Target: RNA polymerase sigma factor 70 region 4 type 2 domain-containing protein, from Planctomycetota bacterium (possibly one domain of it), numbered from 1 along the chain shown: MLGSPILDHTAARTPSLDLRRGVRRDFAERLVERAKHLPEPDRYLIEGVFRDGRSIAELSAMWGEHPERGRSPKALRRRLHRLVDRLNSPRYLFVAEYRDRWAPTRRRVATACVLHGMSLREAAEALGTSLHTVRRHFDAVSEIVEAMRGGVVS
Binder: the starting nanobody, likewise numbered straight along its chain, not by an antibody scheme: QVQLQESGGGLVQAGGSLRLSCAASGRTSWIIAMGWYRQAPGKERELVATISSGGSTNYADSVRGRFTIARDNAKNTVYLQMNSLNPEDTAVYYCNALLGLPDLSDIKDYWGQGTQVTVSS

This is the structural model for those sequences.
Amino acid sequence: MLGSPILDHTAARTPSLDLRRGVRRDFAERLVERAKHLPEPDRYLIEGVFRDGRSIAELSAMWGEHPERGRSPKALRRRLHRLVDRLNSPRYLFVAEYRDRWAPTRRRVATACVLHGMSLREAAEALGTSLHTVRRHFDAVSEIVEAMRGGVVS
Amino acid sequence: QVQLQESGGGLVQAGGSLRLSCAASGRTSWIIAMGWYRQAPGKERELVATISSGGSTNYADSVRGRFTIARDNAKNTVYLQMNSLNPEDTAVYYCNALLGLPDLSDIKDYWGQGTQVTVSS
């Protein structure tokens, strides 16, 4: 059905259906690619929605009582929104691209905190290092990201 | 929810240039494309240019070669560089953002308030 001029003038005010489908597909593909850096349960959520086209209700039902993935539809929707925010954040993108250029400890802290979304305390425990060390490296990464954004902008 | 703020419109002589900006705020992580539309007096709003989140651009034939759309993803801002302006470009220019929400079958549109561009002969 074409956007009839006599029924809906908004058809002339919005991008064509082909353009809208293309931009949606490109957005989904970029999220799935970026999700490769997430922990496995979070990657499955992004892939289930954006690669496989499943609804939140379907994923909730499929995973049911799964210890890592099983959540109510409301909880999954909330987590999906947080993950999309993370995957599209400048900090996530920068760390995903540049982490291999850092020394091992800084790389591991950035991966745990920025890509995997761990708290500083969780990262310290997971990496077997002090909270002080984790905070120092996290703050350094944050400063680098902010400097790149500020320098590029001005 | 997304809010769009346009700037850069104004009065310019034929042959001149203007640069429009549109800054997006709010839940910008879900923006899949941004763009510009325009509406001249007595005419319907028409597409000018779009840019996807991945950088793919699309232009109306009437502006191809004269206008350039660019996006600064870090700032969630799009720019429209308008060169070789003529009086037929006189219109209110509207910023548009498309959001792809996972629970919606359709893409949701957000619109700015519009900025006037007037090209004098």

Every structure here is a computer model, and whether a change helps or hurts binding is likewise a prediction that no experiment has confirmed.

## Trial 1: S29->T/N58->D

What happens if S29 in the binder's CDR1 becomes threonine while N58 in CDR2 becomes aspartate? Computed binding goes down sharply, so the starting design remains the best design so far. S29 had packed on the target's V84 and D85, with hydrogen bonds to D85 and, through its backbone, N88. N58 only grazed the target's L19. With both changes, the model no longer places the binder reliably. Threonine keeps serine's hydroxyl, so the old contacts don't explain the size of the drop, and the pair can't be separated.

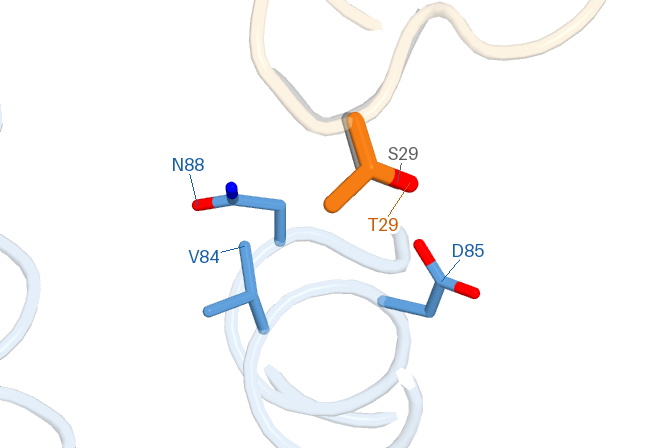
S29->T beside the target's V84, D85 and N88, with the old side chain gray, the new one orange and the target's residues blue. In every panel, a dashed line is a polar contact in that particular model; the description keeps to bonds found in a majority of the models.

## Trial 2: T50->Y/D109->G

Can the binder take a large aromatic at T50 in CDR2 and lose the side chain of D109 in CDR3? Computed binding goes down, and neither change is kept. D109 had formed a salt bridge with the target's R20, while T50 made only slight contact with L19. The new pair leaves no dependable pose. Glycine has no charge to offer R20, which may be part of the cost, though Y50 could contribute too.

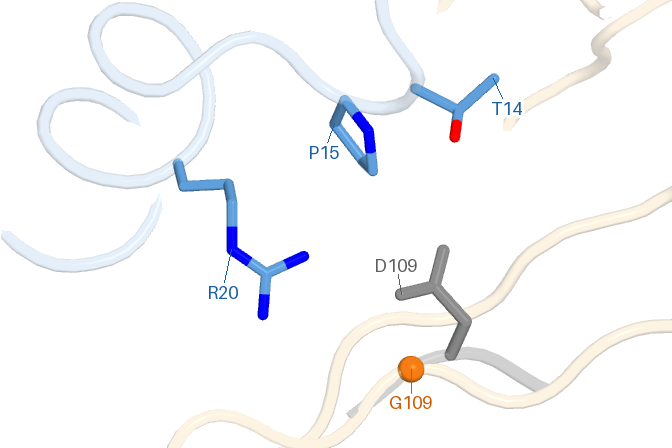
D109->G in close-up, near the target's T14, P15 and R20.

## Trial 3: S56->R/L98->A

What if S56 in CDR2 becomes arginine and L98 in CDR3 is trimmed to alanine? Computed binding goes up, and both changes carry forward into the best design so far. S56 had no lasting contact; R56 forms a salt bridge with the target's D26. L98 had packed on P15, whereas A98 only brushes R20. The pose also shifts, losing A33's packing on V23 and I107's backbone hydrogen bond to R20. The new pairing of opposite charges probably helps, but the two changes were not tested apart.

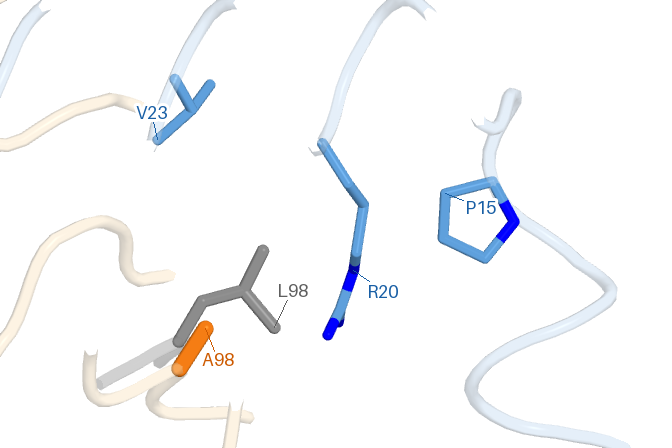
L98->A in close-up, with the target's P15, R20 and V23.

## Trial 4: S29->T/N96->L

Does threonine at S29 fare differently when its partner is N96->L in CDR3? Computed binding goes down against the best design so far, and both changes are dropped. T29 keeps the hydrogen bonds to the target's D85 and N88, but trades packing on V84 for packing on N88. N96 had barely reached R20, and L96 has no stable contact. Elsewhere, W30 gains a hydrogen bond to D85 but loses packing on F50 and L80. That lost aromatic packing may matter; the contacts don't show which change is responsible.

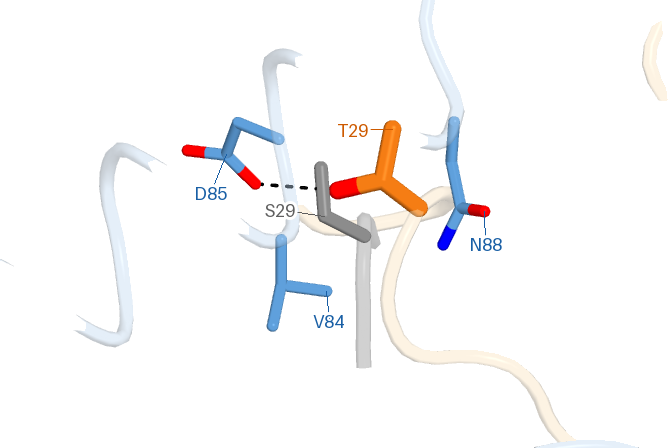
S29->T in close-up, with the target's V84, D85 and N88.

## Trial 5: S29->L/S52->M

How does the interface respond to two larger, nonpolar side chains, leucine at S29 in CDR1 and methionine at S52 in CDR2? Computed binding goes down steeply, and the best design so far stands. S29 had its hydrogen bonds to the target's D85 and N88, and S52 packed on V23. Neither replacement has a trustworthy modelled position. Leucine's side chain cannot hydrogen-bond to D85, a likely handicap, but M52 may share the blame.

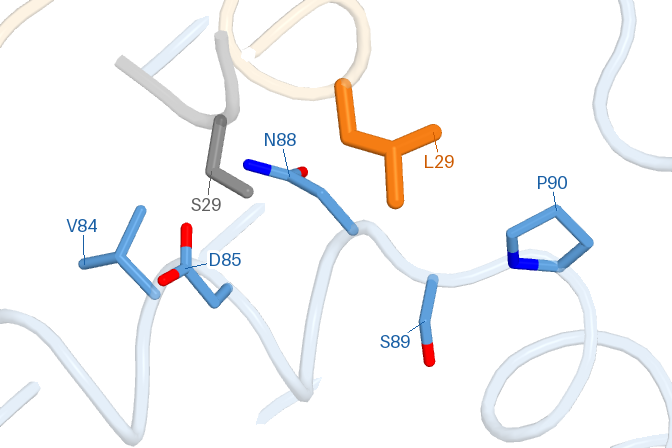
S29->L in close-up, with the target's V84, D85, N88, S89 and P90.

## Trial 6: P102->E/S105->R

What do two charged residues do in CDR3, glutamate at P102 and arginine at S105? Computed binding goes up, and both join the best design so far. P102 had packed on the target's L80; E102 instead packs on R77 and forms a salt bridge with it. R105 keeps the backbone hydrogen bond to R24 that S105 made, and its side chain adds one to the backbone of G53. L104 also gains packing on F27. E102's charge suits R77, a plausible contribution, but the gain belongs to the pair.

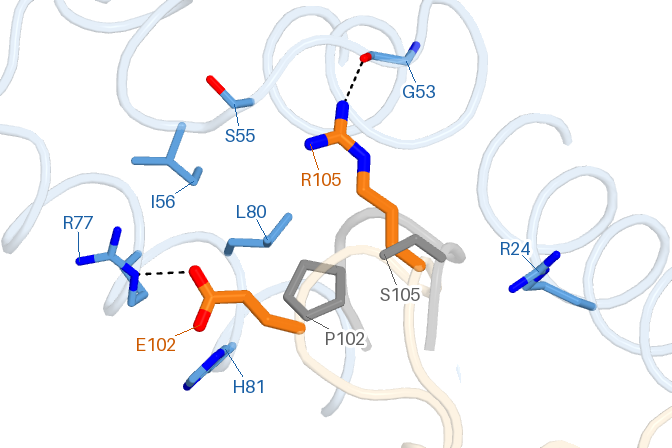
P102->E and S105->R in close-up, with the target's R24, G53, S55, I56, R77, L80 and H81.

## Trial 7: I32->E/R56->K

Could glutamate replace I32 in CDR1 while lysine stands in for R56 in CDR2? Computed binding goes down, and the best design so far is unchanged. I32 had packed on the target's V23 and F27. E32 packs on R24 and F27 and gains a salt bridge with R24, but leaves V23. K56 is still positive, yet R56's salt bridge with D26 disappears. The pose moves, and L104 loses its packing on F27 and A28. The new salt bridge perhaps doesn't repay the lost nonpolar packing; the shares of the two changes remain unknown.

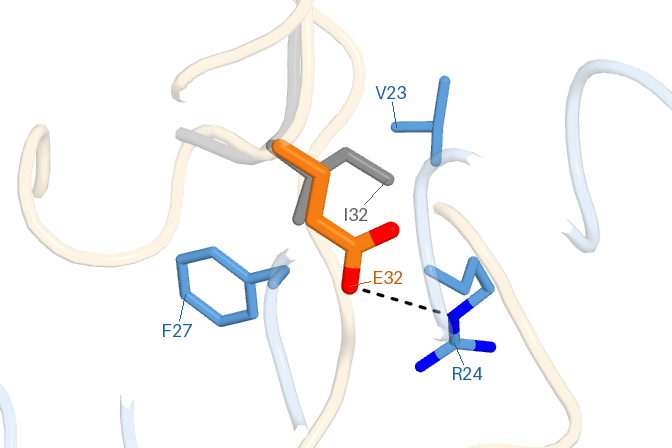
I32->E in close-up, with the target's V23, R24 and F27.

## Trial 8: I107->L

Is leucine as good as isoleucine at I107 in CDR3? Computed binding goes down, so I107 stays. I107 packs on the target's R20, and L107 packs on both R20 and R24. The contact list therefore looks no poorer, and it doesn't explain the loss. The two side chains differ only in shape, so a subtle difference in fit is possible but not shown.

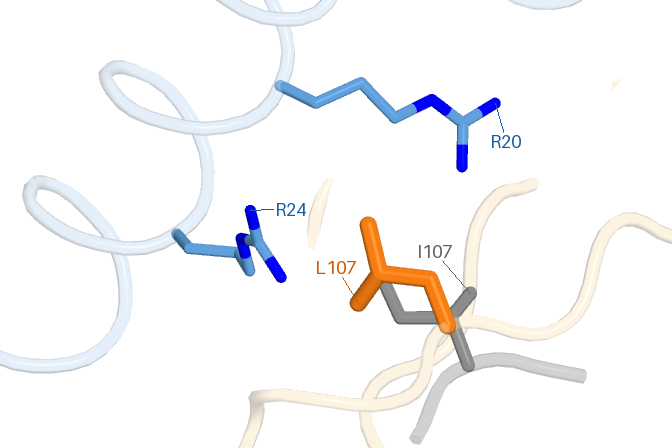
I107->L in close-up, with the target's R20 and R24.

## Trial 9: S29->M

What does methionine do at S29 when nothing else changes? Computed binding goes down, and serine is retained. Both residues pack on the target's D85 and make the backbone hydrogen bond to N88. M29 adds packing on N88, and R45 gains packing on R13, but the side-chain hydrogen bond to D85 is gone. Methionine's nonpolar side chain cannot replace it, which probably accounts for some of the loss.

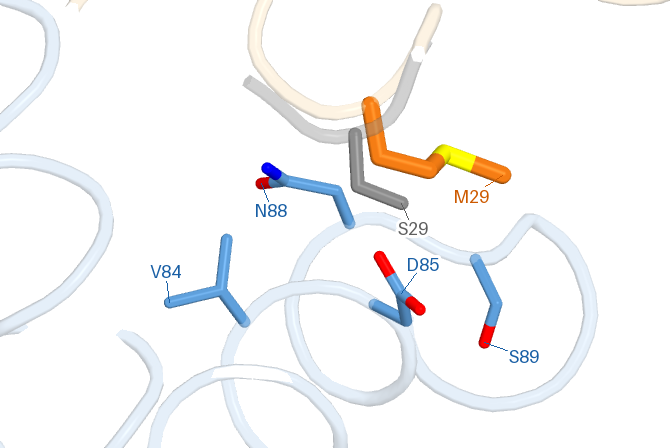
S29->M in close-up, with the target's V84, D85, N88 and S89.

## Trial 10: I31->W/R105->D

What if I31 in CDR1 becomes tryptophan and R105 in CDR3 switches to a negative charge? Computed binding goes down, and neither change is kept. Residue 31 only skims the target's F27, before and after. R105 had hydrogen bonds to R24 and the backbone of G53; D105 retains only a faint contact with R24. In the shifted pose, R56 loses its salt bridge with D26 and L104 its packing on F27 and A28. These wider losses may explain the decline, but not which change causes them.

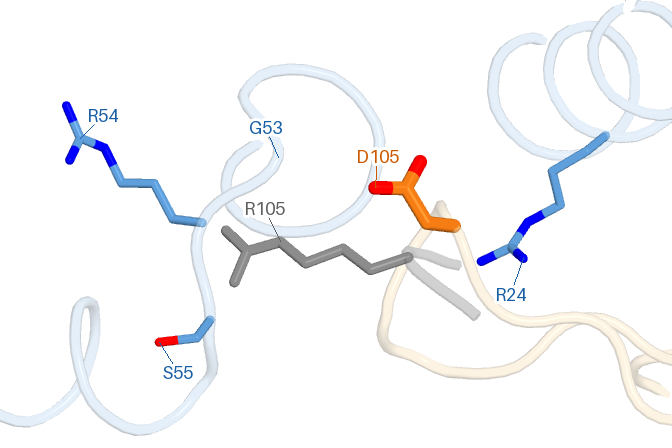
R105->D in close-up, with the target's R24, G53, R54 and S55.

## Trial 11: D106->I

Can a nonpolar isoleucine take the place of charged D106 in CDR3? Computed binding goes up, and I106 enters the best design so far. Both side chains only just reach the target's R24. Elsewhere, D103 gains a hydrogen bond to H81, while E102 loses its packing and salt bridge with R77. This mixed exchange doesn't clearly explain the improvement, although the change was made alone.

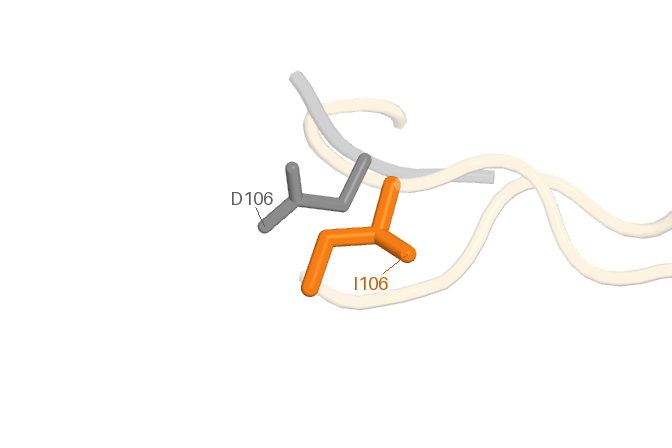
D106->I in close-up, with no target residue near enough to be drawn.

## Trial 12: R105->E

How does R105 compare with glutamate, now tested alone? Computed binding goes down, and arginine stays. The backbone hydrogen bond to the target's R24 survives. The shifted pose gains W30 packing on L80 and restores E102's contacts with R77, but D103 loses its hydrogen bond to H81, and L104 its packing on R24 and F27. The weaker L104 packing is a possible reason.

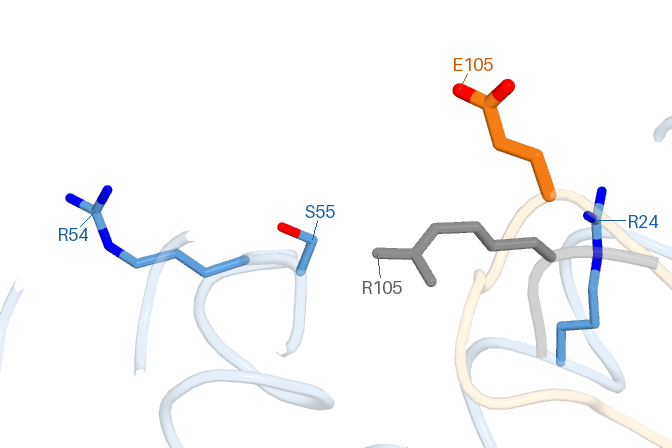
R105->E in close-up, with the target's R24, R54 and S55.

## Trial 13: I32->W/Y59->F

Does a bigger aromatic suit I32 in CDR1, with Y59 in CDR2 becoming phenylalanine? Computed binding goes down by a large margin, and both changes are rejected. W32 still packs on the target's V23, R24 and F27, as I32 did, and residue 59 has no firm contact either way. The pose shifts: S52 gains a hydrogen bond to D26, but S53 loses one to R30, D103 loses one to H81, and L104 leaves F27. Tryptophan's bulk may disturb the fit, though Y59->F cannot be excluded.

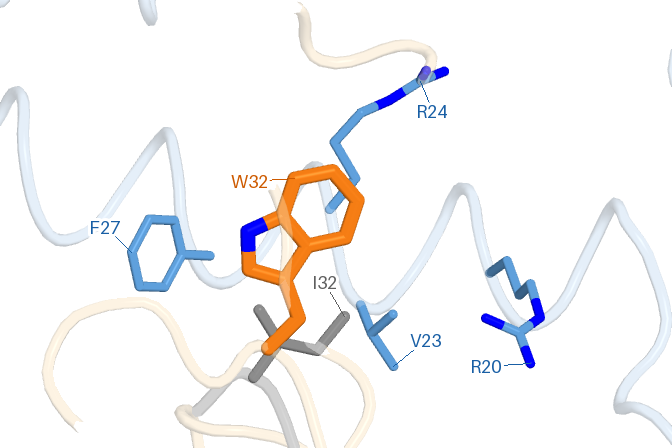
I32->W in close-up, with the target's R20, V23, R24 and F27.

## Trial 14: T28->I/D109->S

Can serine replace D109 in CDR3 alongside isoleucine at T28 in CDR1? Computed binding goes down drastically, and the best design so far holds. T28 had no settled contact, while D109 held its salt bridge with the target's R20. The altered binder has no reliable pose. Serine is polar but uncharged, so the missing charge is a likely factor, with T28->I untested alone.

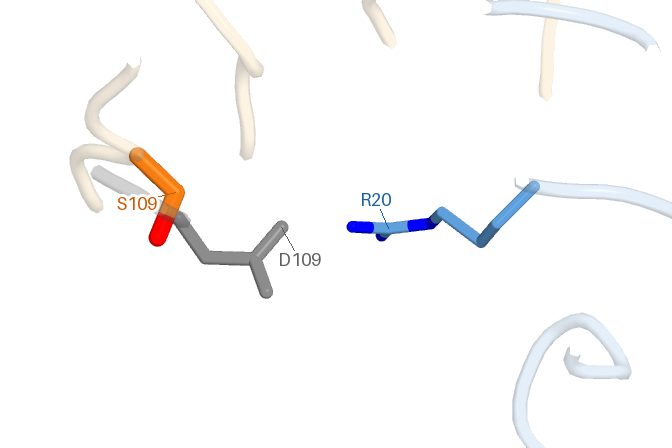
D109->S placed on the earlier design's pose, with the target's R20.

## Trial 15: G54->Y/D109->W

What about a large aromatic at D109, paired with tyrosine at G54 in CDR2? Computed binding again goes down heavily, and neither change is adopted. G54 had made only marginal contact with the target's R30; D109 had its salt bridge with R20. The model finds no dependable placement for the new pair. Tryptophan cannot supply the negative charge, a probable cost, but Y54 may add its own.

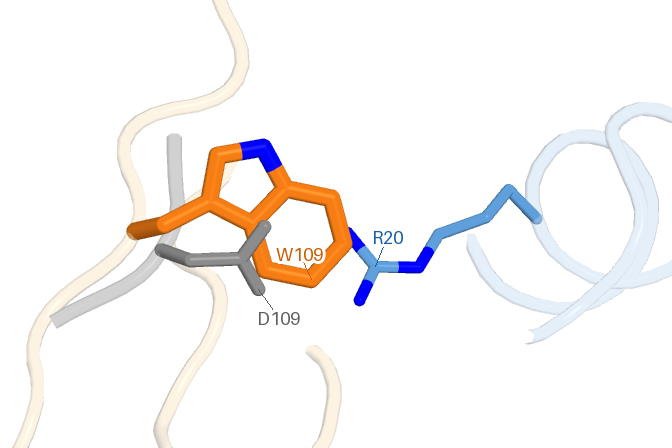
D109->W placed on the earlier design's pose, with the target's R20.

## Trial 16: I32->N/I107->R

Can two nonpolar positions turn polar together, I32 to asparagine in CDR1 and I107 to arginine in CDR3? Computed binding goes down severely, and both isoleucines remain. I32 had packed on the target's V23, R24 and F27, and I107 on R20 and R24. Neither new residue has a confident place. R107 would bring positive charge towards two arginines, a plausible source of repulsion, but N32 could be equally harmful.

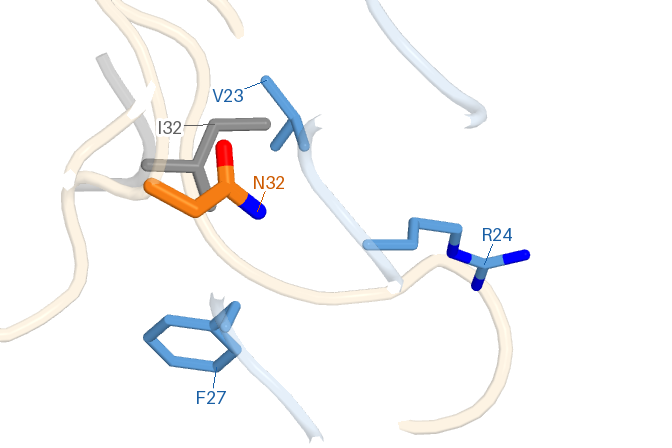
I32->N in close-up, with the target's V23, R24 and F27.

## What this target wants from a binder

The overall best is the design from trial 11, carrying S56->R, L98->A, P102->E, S105->R and D106->I. Its computed binding is far better than the starting design's, with moderate confidence in the modelled interface: QVQLQESGGGLVQAGGSLRLSCAASGRTSWIIAMGWYRQAPGKERELVATISSGGRTNYADSVRGRFTIARDNAKNTVYLQMNSLNPEDTAVYYCNAALGLEDLRIIKDYWGQGTQVTVSS

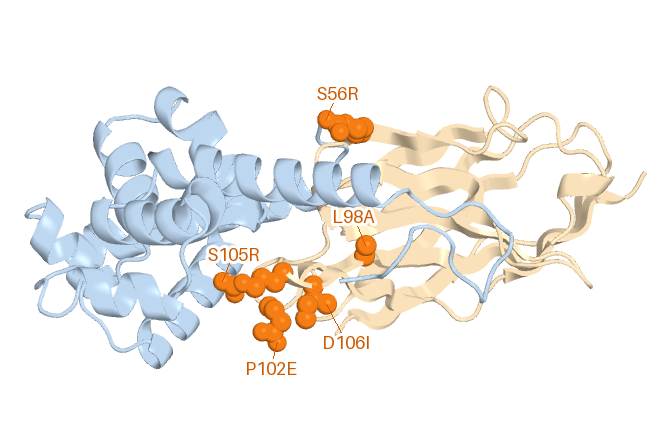
The whole final complex, with the target pale blue, the binder pale orange and the side chains that differ from the start as orange spheres.

The predictions favor a nonpolar core edged with matched charges. In the binder, I32 and I107 pack against the target's V23, R24, F27 and R20, and L104 and W30 extend that surface. Isoleucine is favored at 107 over leucine, and at 32 over every replacement tried, though those always came with a second change.

At S29, a small side chain that can hydrogen-bond to D85 looks best. Methionine fails alone; threonine fails twice in company, even when it keeps that bond, so hydrogen bonding isn't the whole story.

Negative D109 suits the target's R20, and all three uncharged replacements lose, each with a partner change. Positive R56 suits D26. Arginine is favored at 105 over glutamate, while isoleucine at 106 helps for reasons the contacts leave open. E102 arrived in a winning pair, but its salt bridge with R77 is absent from the final model, so that contact seems dispensable.

The predictions advise against removing the charge at 109, putting positive charge at 107, or enlarging S29 with nonpolar side chains.